The starting design is a 79-residue helical minibinder set against a SnoaL-like domain-containing protein from Burkholderia pseudomallei. All structures and binding effects here are computed, and none is measured.

Target sequence: MSNNMQTVRESYEAFHRRDLPGVLAALAPDVRWTHPDGMSPYGLGGTKHGHDEVIAFIRHVPTHIAEMRLAPDEFIESGERIVVLGTRRVTAVNGRSATLKFVHVWRFENGRAVTFEDHFDTAEMIRLITA

Starting binder sequence: MDLEDFGFFAARLNALRAERNGDDDLYELARALYAAATDLELGGGSRSRREILRALRRIRRRHPAHFREARELYREWKR

Modelled complex:
Amino acid sequence: MSNNMQTVRESYEAFHRRDLPGVLAALAPDVRWTHPDGMSPYGLGGTKHGHDEVIAFIRHVPTHIAEMRLAPDEFIESGERIVVLGTRRVTAVNGRSATLKFVHVWRFENGRAVTFEDHFDTAEMIRLITA
Amino acid sequence: MDLEDFGFFAARLNALRAERNGDDDLYELARALYAAATDLELGGGSRSRREILRALRRIRRRHPAHFREARELYREWKR
């Protein structure tokens, strides 16, 4: 297993044990951390720059999402990129839950992610959090 | 509060902050906290717990904003 792949896997483990510093450790200090623009009306979209903005994004998530469990399924490494395919169980603050697909795209430089992108069907997510 | 868990959380967070800012004092304090938390994890007793508390107090005294951030974020994320 490559060092970058180990870092990605450890980041998901940190996420699940609610270890914020462990999640941040995978990210370069100047990371570009992106979610679909369609989520911007909910404060959950666009590109965040650096650890402070990532922290601010994560602190905003509970406004709409009460719980999230990631189930990464497939890890595809090509050069400095790692693509992760999986599903996640999302429980909105309104009490509704659904299992939704995700794709994460990580790009590494010097052992840390310089970009991270979360790709998913925003229509499904918006219906879940606004119902 | 789980002292071992908070020790690791605070040590790792403050090391990241120290690295970003080039703050050698904070970095060395975070390393000492990490070492003390590791000793407790590996079966240390009251001495290791005292070392964690000592390291945390030094961060609180010398870097109070970073200490407050670590405590606040821990309460929010490690519930």
């Amino acid at each position: 297993m490559s060092n970058n792949m180990q870092t990605v896997r450890e980041s998901y483990e940190a996420f699940h044990r609610r270890d914020l510093p462990g999640v941040l450790a995978a990210l370069a200090p100047d990371v570009r951390w992106t979610h679909p623009d369609g989520m911007s009306p909910y404060g959950l979209g666009g590109t965040k720059h650096g650890h402070d903005e990532v922290i601010a994004f994560i602190r905003h998530v509970p406004t709409h999402i009460a719980e999230m469990r990631l189930a990464p399924d497939e890890f595809i490494e090509s050069g400095e990129r790692i693509v992760v395919l999986g599903t996640r169980r999302v429980t909105a603050v309104n009490g509704r839950s659904a299992t939704l697909k995700f794709v994460h795209v990580w790009r590494f430089e010097n052992g840390r992610a310089v970009t991270f992108e979360d790709h998913f069907d925003t229509a499904e997510m918006i219906r879940l959090i606004t119902a | 509060m789980d002292l071992e868990d908070f020790g690791f959380f605070a040590a790792r967070l403050n090391a990241l902050r120290a690295e970003r800012n080039g703050d050698d004092d904070l970095y060395e304090l975070a390393r000492a906290l990490y070492a003390a938390a590791t000793d407790l994890e590996l079966g240390g007793g009251s001495r290791s717990r005292r070392e964690i508390l000592r390291a945390l107090r030094r961060i609180r005294r010398r870097h109070p904003a970073h200490f407050r951030e670590a405590r606040e974020l821990y309460r929010e994320w490690k519930r």

The binder's first and fourth helices rest on a mostly helical surface of the target. Binder Phe9, Leu13, Leu16, Leu73 and Trp77 cover a nonpolar patch of target Leu20, Pro21, Leu24, Ile55 and Ile58. Around it, salt bridges reach target Asp19, Asp52, Arg59 and Arg112.

Every mutation is in the binder. Each variant is made from and compared with the template, the best design so far.

## Variant 1

Problem: Arg17 forms a salt bridge with target Asp52. Trp77 lies against target Leu20 and Ile58, its backbone hydrogen bonding to target Arg18. What would you expect from arginine 17 to leucine with tryptophan 77 to phenylalanine?

Solution: Much weaker predicted binding. The binder cannot be placed reliably. Leucine cannot pair with aspartate and phenylalanine offers a smaller ring, so either may contribute.

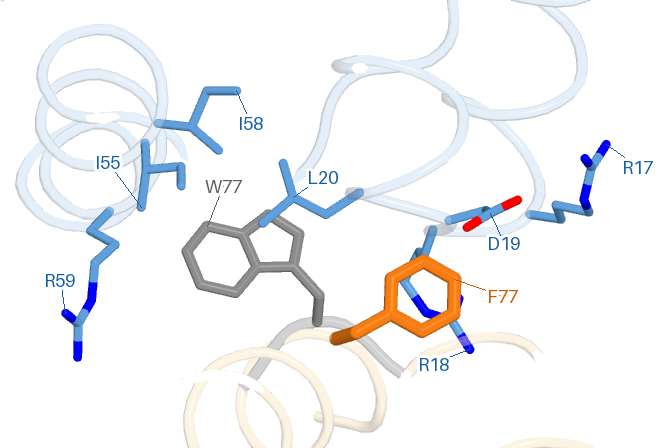
Tryptophan 77 to phenylalanine, overlaid on the template's pose near target Arg18, Leu20 and Ile58, with the old side chain gray, the new orange and the target blue. These views use one predicted model apiece and draw its polar contacts as dashes; the discussion ignores those that don't recur across predictions.

## Variant 2

Problem: Leu13 touches target Pro21. Lys78 rests on target Arg18 and hydrogen bonds to the backbone of target Arg17. Are leucine 13 to tyrosine and lysine 78 to tyrosine a gain, a loss or a wash?

Solution: A large predicted loss, with no dependable binding position. Bulky rings may fit poorly where leucine and flexible lysine sit.

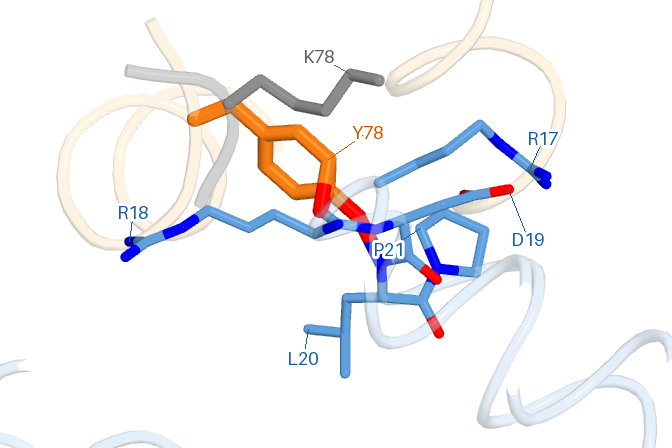
Lysine 78 to tyrosine, near target Arg17 and Arg18.

## Variant 3

Problem: Arg12 pairs with target Asp19 and touches target Pro21, close to the like charge of target Arg17. Arg20 pairs with target Asp52. What is the effect of arginine 12 to tyrosine with arginine 20 to lysine?

Solution: Negative, and strongly so in the prediction. The docking becomes uncertain. Tyrosine removes the charge facing Asp19, while lysine keeps the one facing Asp52 but has less reach.

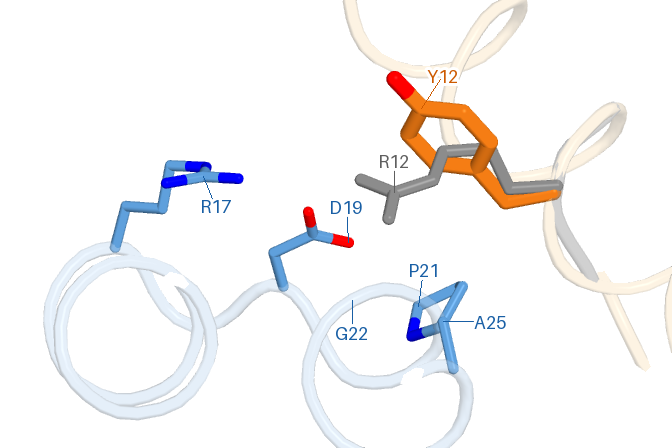
Arginine 12 to tyrosine, overlaid on the template's pose near target Asp19 and Pro21.

## Variant 4

Problem: Arg12 bridges to target Asp19, and Lys78 bonds to the backbone of target Arg17. True or false: arginine 12 to isoleucine with lysine 78 to methionine boosts predicted affinity.

Solution: False; it falls sharply, and no credible arrangement emerges. Neither nonpolar side chain can supply those polar interactions, which may explain the drop.

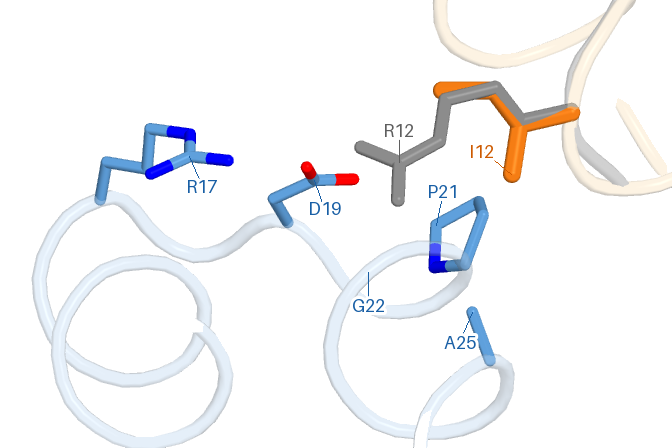
Arginine 12 to isoleucine, overlaid on the template's pose near target Asp19 and Pro21.

## Variant 5

Problem: Arg12 pairs with target Asp19, and Glu72 with target Arg59. Do arginine 12 to tryptophan and glutamate 72 to glutamine tighten or loosen the modelled complex?

Solution: They loosen it greatly, leaving the binder's position unresolved. Each helix gives up a charge, and the two lost salt bridges are a plausible cause.

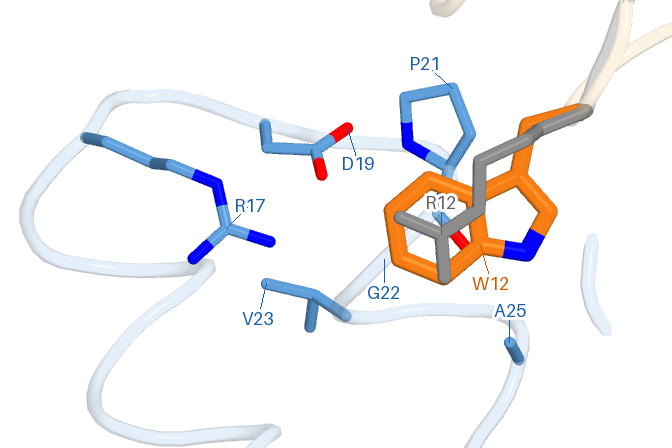
Arginine 12 to tryptophan, overlaid on the template's pose near target Asp19 and Pro21.

## Variant 6

Problem: Leu13 sits on target Pro21, and Trp77 on target Leu20 and Ile58. What would you expect from leucine 13 to isoleucine with tryptophan 77 to tyrosine?

Solution: Far weaker predicted binding, without a trustworthy placement. Isoleucine branches near the backbone and tyrosine brings a hydroxyl toward nonpolar residues, so either could disturb the fit.

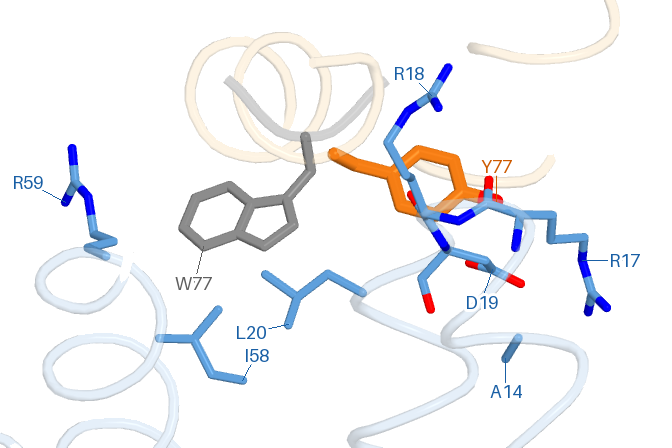
Tryptophan 77 to tyrosine, overlaid on the template's pose near target Arg18, Leu20 and Ile58.

## Variant 7

Problem: Arg12 contacts target Asp19 and Pro21, while the terminal Arg79 only grazes target Arg18. Are arginine 12 to lysine and arginine 79 to methionine a gain, a loss or a wash?

Solution: A large predicted gain, and this becomes the template. Lys12 keeps the salt bridge and the Pro21 contact, still near target Arg17. Met79 makes no lasting contact. Removing a positive charge near Arg18 may ease repulsion, but neither mutation can be credited alone.

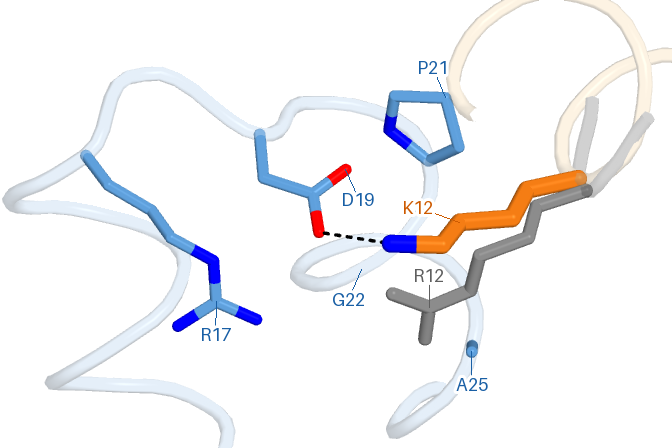
Arginine 12 to lysine, near target Arg17, Asp19 and Pro21.

## Variant 8

Problem: Gly7 in the first helix and Asp24 in the second make no persistent target contact. What is the effect of glycine 7 to alanine with aspartate 24 to proline?

Solution: Positive, by prediction, and both mutations join the template. Neither new residue engages the target, so contacts do not explain the gain. Alanine favors helices and proline can suit a helix's start, which may steady the fold.

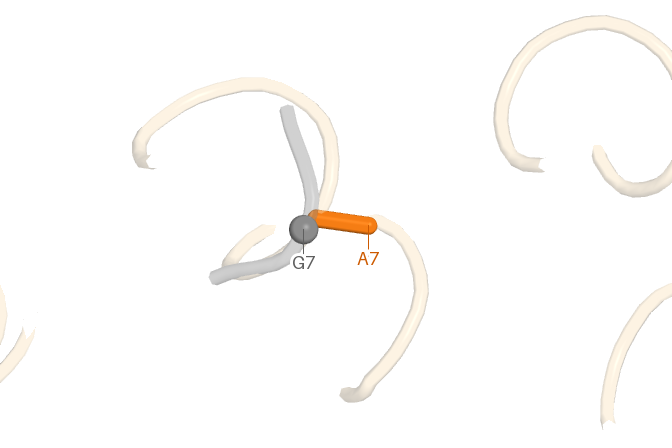
Glycine 7 to alanine, with no target residue close enough to draw.

## Variant 9

Problem: Asn21 has no regular target partner. In this template, Trp77 hydrogen bonds to the backbone of target Arg18 and touches target Arg18, Asp19, Leu20 and Ile58. True or false: asparagine 21 to aspartate with tryptophan 77 to valine boosts predicted affinity.

Solution: False; it stays about level, and the template stands. Asp21 stays out of the interface. Val77 retains Arg18 and Leu20 but loses the hydrogen bond and the other contacts, suggesting that a large ring is dispensable here.

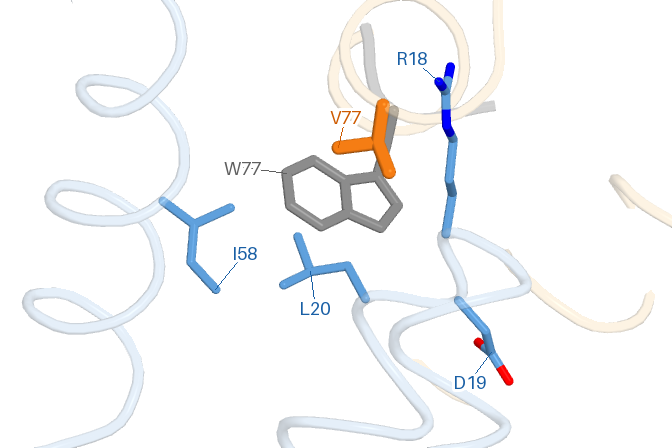
Tryptophan 77 to valine, near target Arg18, Leu20 and Ile58.

## Variant 10

Problem: Phe9 covers target Leu20 and Pro21, and Leu16 covers target Pro21, Leu24 and Ala25. Do phenylalanine 9 to leucine and leucine 16 to methionine tighten or loosen the modelled complex?

Solution: They loosen it greatly, and the docking is unreliable. Both replacements are nonpolar, so shape probably matters on this patch as well as hydrophobicity.

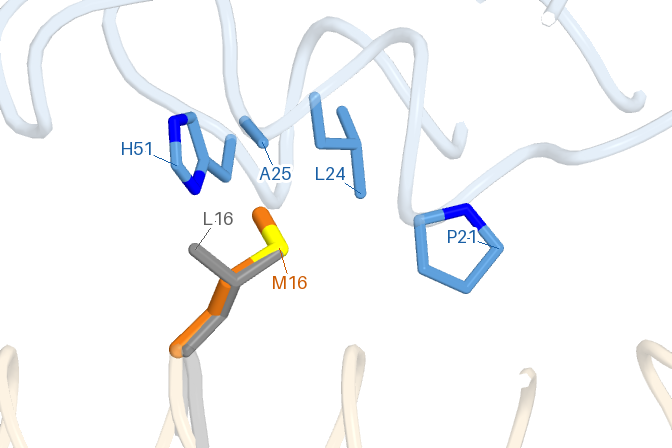
Leucine 16 to methionine, overlaid on the template's pose near target Pro21, Leu24 and Ala25.

## Variant 11

Problem: Lys12 pairs with target Asp19 and touches target Pro21, near target Arg17. Arg31 lies outside the interface. What would you expect from lysine 12 to glutamine with arginine 31 to glutamine?

Solution: Weaker predicted binding. Gln12 keeps only the Pro21 contact, and Gln31 gains none. The salt bridge seems worth more than relief from repulsion by Arg17, though position 31 could act indirectly.

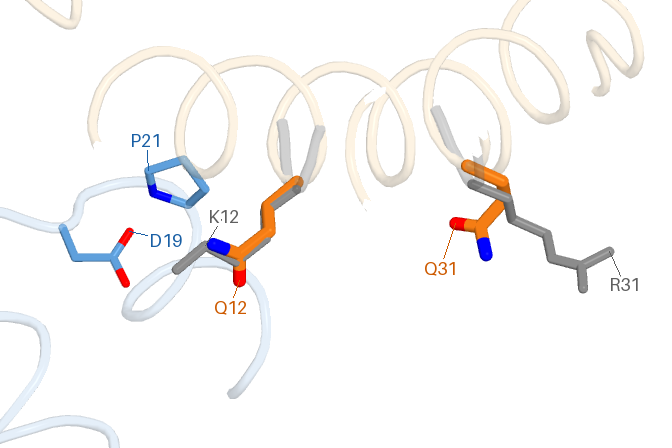
Lysine 12 to glutamine and arginine 31 to glutamine, with target Asp19 and Pro21.

## Variant 12

Problem: Glu19 pairs with target Arg112, and Glu72 with target Arg59. Are glutamate 19 to valine and glutamate 72 to glutamine a gain, a loss or a wash?

Solution: A large predicted loss. Val19 loses touch with the target, and Gln72 merely brushes Arg59. Binder Glu69 no longer sits near the like charge of target Asp52, but any relief is apparently outweighed by the two broken salt bridges.

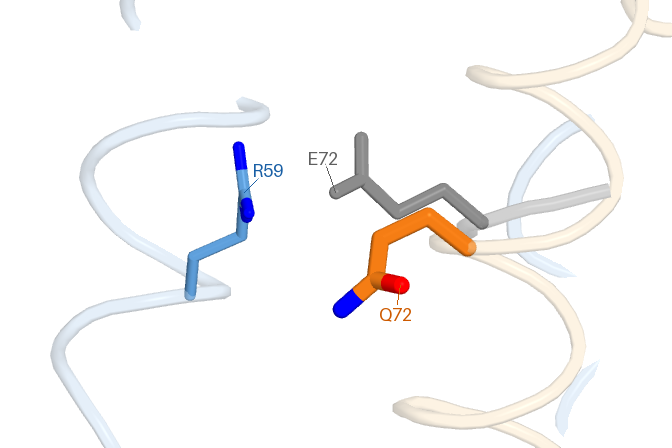
Glutamate 72 to glutamine, near target Arg59.

## Variant 13

Problem: Trp77 touches target Arg18, Asp19, Leu20 and Ile58, and bonds to the Arg18 backbone. What is the effect of tryptophan 77 to methionine?

Solution: Positive in the model, and Met77 joins the template. It lies against Leu20 and Ile58, while its own backbone hydrogen bonds to Arg18. A flexible nonpolar chain may settle here more easily than a ring, while reaching Ile58 as valine does not.

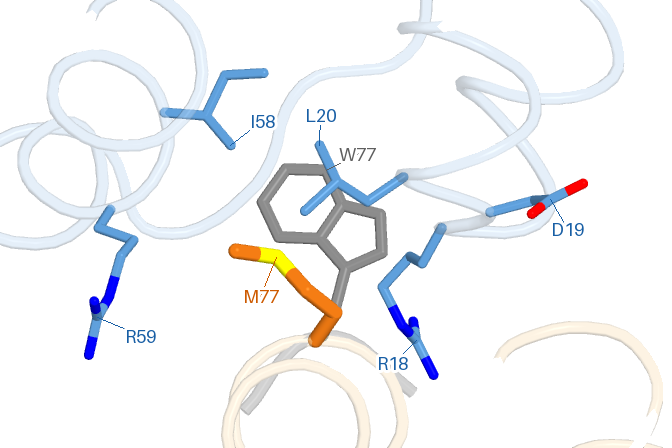
Tryptophan 77 to methionine, near target Arg18, Leu20 and Ile58.

## Variant 14

Problem: Glu19 bridges to target Arg112, and Leu73 nestles against target Leu20, Ile55 and Arg59. True or false: glutamate 19 to arginine with leucine 73 to isoleucine boosts predicted affinity.

Solution: False; it drops steeply, and the binder finds no convincing position. Arginine at 19 would repel Arg112, and isoleucine's different branching may also spoil the packing.

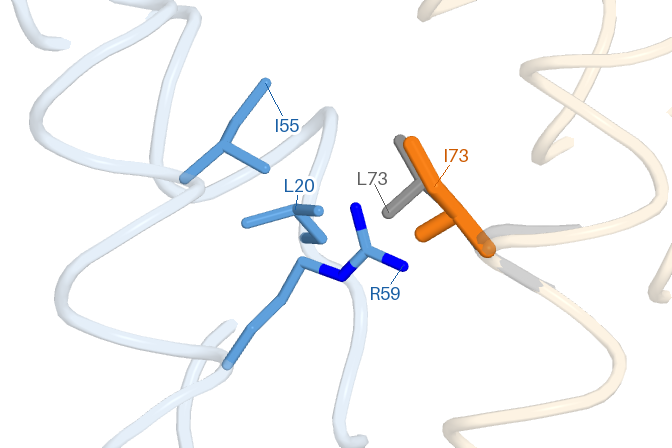
Leucine 73 to isoleucine, overlaid on the template's pose near target Leu20, Ile55 and Arg59.

## Variant 15

Problem: Glu19 pairs with target Arg112, and Arg20 with target Asp52. Do glutamate 19 to tyrosine and arginine 20 to tyrosine tighten or loosen the modelled complex?

Solution: They loosen it severely, leaving its geometry in doubt. Neutral rings probably cannot stand in for these neighboring salt bridges.

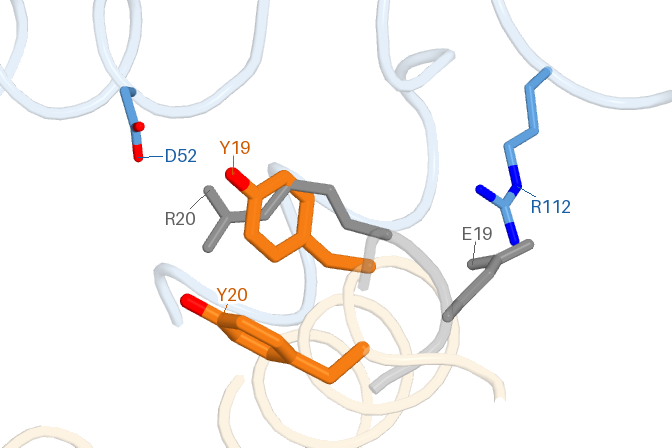
Glutamate 19 to tyrosine and arginine 20 to tyrosine, overlaid on the template's pose near target Asp52 and Arg112.

## Variant 16

Problem: Glu72 forms a salt bridge with target Arg59. What would you expect from glutamate 72 to tryptophan?

Solution: Much weaker predicted binding, with no reliable placement. This mutation suffices on its own. Both variants carrying glutamine here also fare badly, which points to the missing negative charge, though bulk may add to the harm.

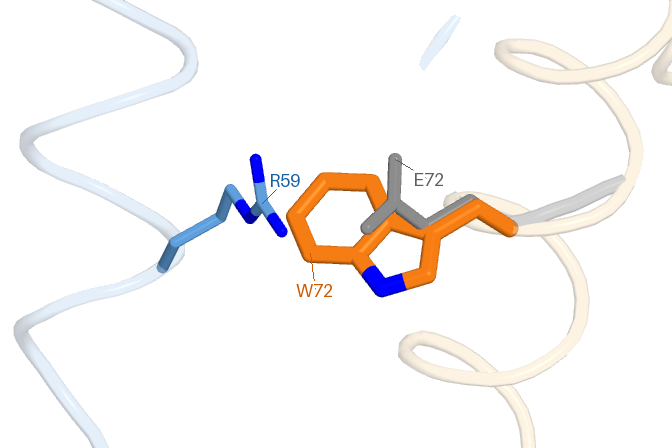
Glutamate 72 to tryptophan, overlaid on the template's pose near target Arg59.

## Variant 17

Problem: Phe9 rests on target Leu20 and Pro21. Is phenylalanine 9 to valine a gain, a loss or a wash?

Solution: A large predicted loss, and the docking is again uncertain. Valine is probably too short to cover the patch and is less suited to a helix. The earlier loss involving leucine here also fits a need for the broad ring.

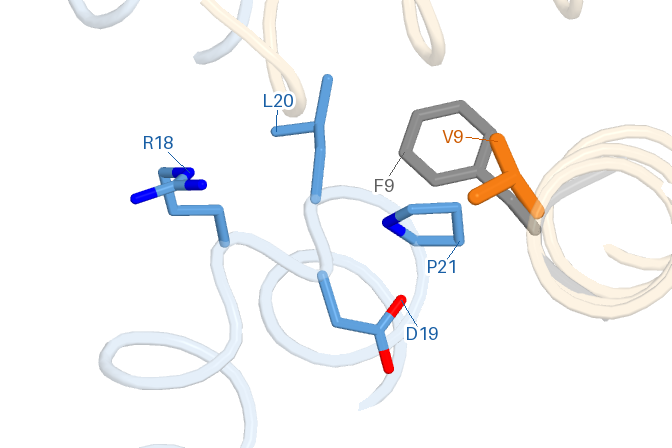
Phenylalanine 9 to valine, overlaid on the template's pose near target Leu20 and Pro21.

## What the target wants

The best design is variant 13, which carries Ala7, Lys12, Pro24, Met77 and Met79. It is predicted to bind far better than the starting design, with a confidently modelled interface.

Final binder sequence: MDLEDFAFFAAKLNALRAERNGDPDLYELARALYAAATDLELGGGSRSRREILRALRRIRRRHPAHFREARELYREMKM

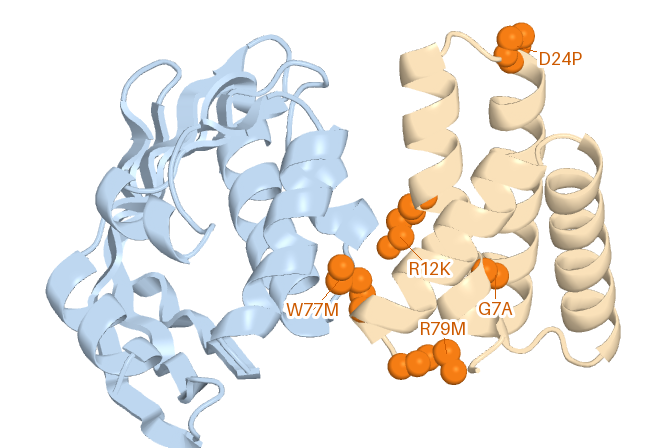
The whole final complex, with the target pale blue, the binder pale orange and the side chains that differ from the start as orange spheres.

The predictions favor closely fitted nonpolar side chains over target Leu20, Pro21, Leu24, Ile55 and Ile58. On the binder, that means an aromatic ring at 9, flexible methionine at 77 and leucines at 13, 16 and 73, although those leucines are changed only alongside other mutations.

Around this patch, they favor complementary charges: binder Lys12 for target Asp19, binder Arg17 and Arg20 for target Asp52, binder Glu19 for target Arg112, and binder Glu72 and the untested Glu76 for target Arg59. Binder Lys78 adds a hydrogen bond to the target backbone. Of these, only position 72 is tested alone.

The models argue against neutralizing or reversing these charges, replacing them with bulky rings, or shrinking binder Phe9. Even conservative swaps on the nonpolar patch deserve caution, while helix-friendly residues away from the interface may help.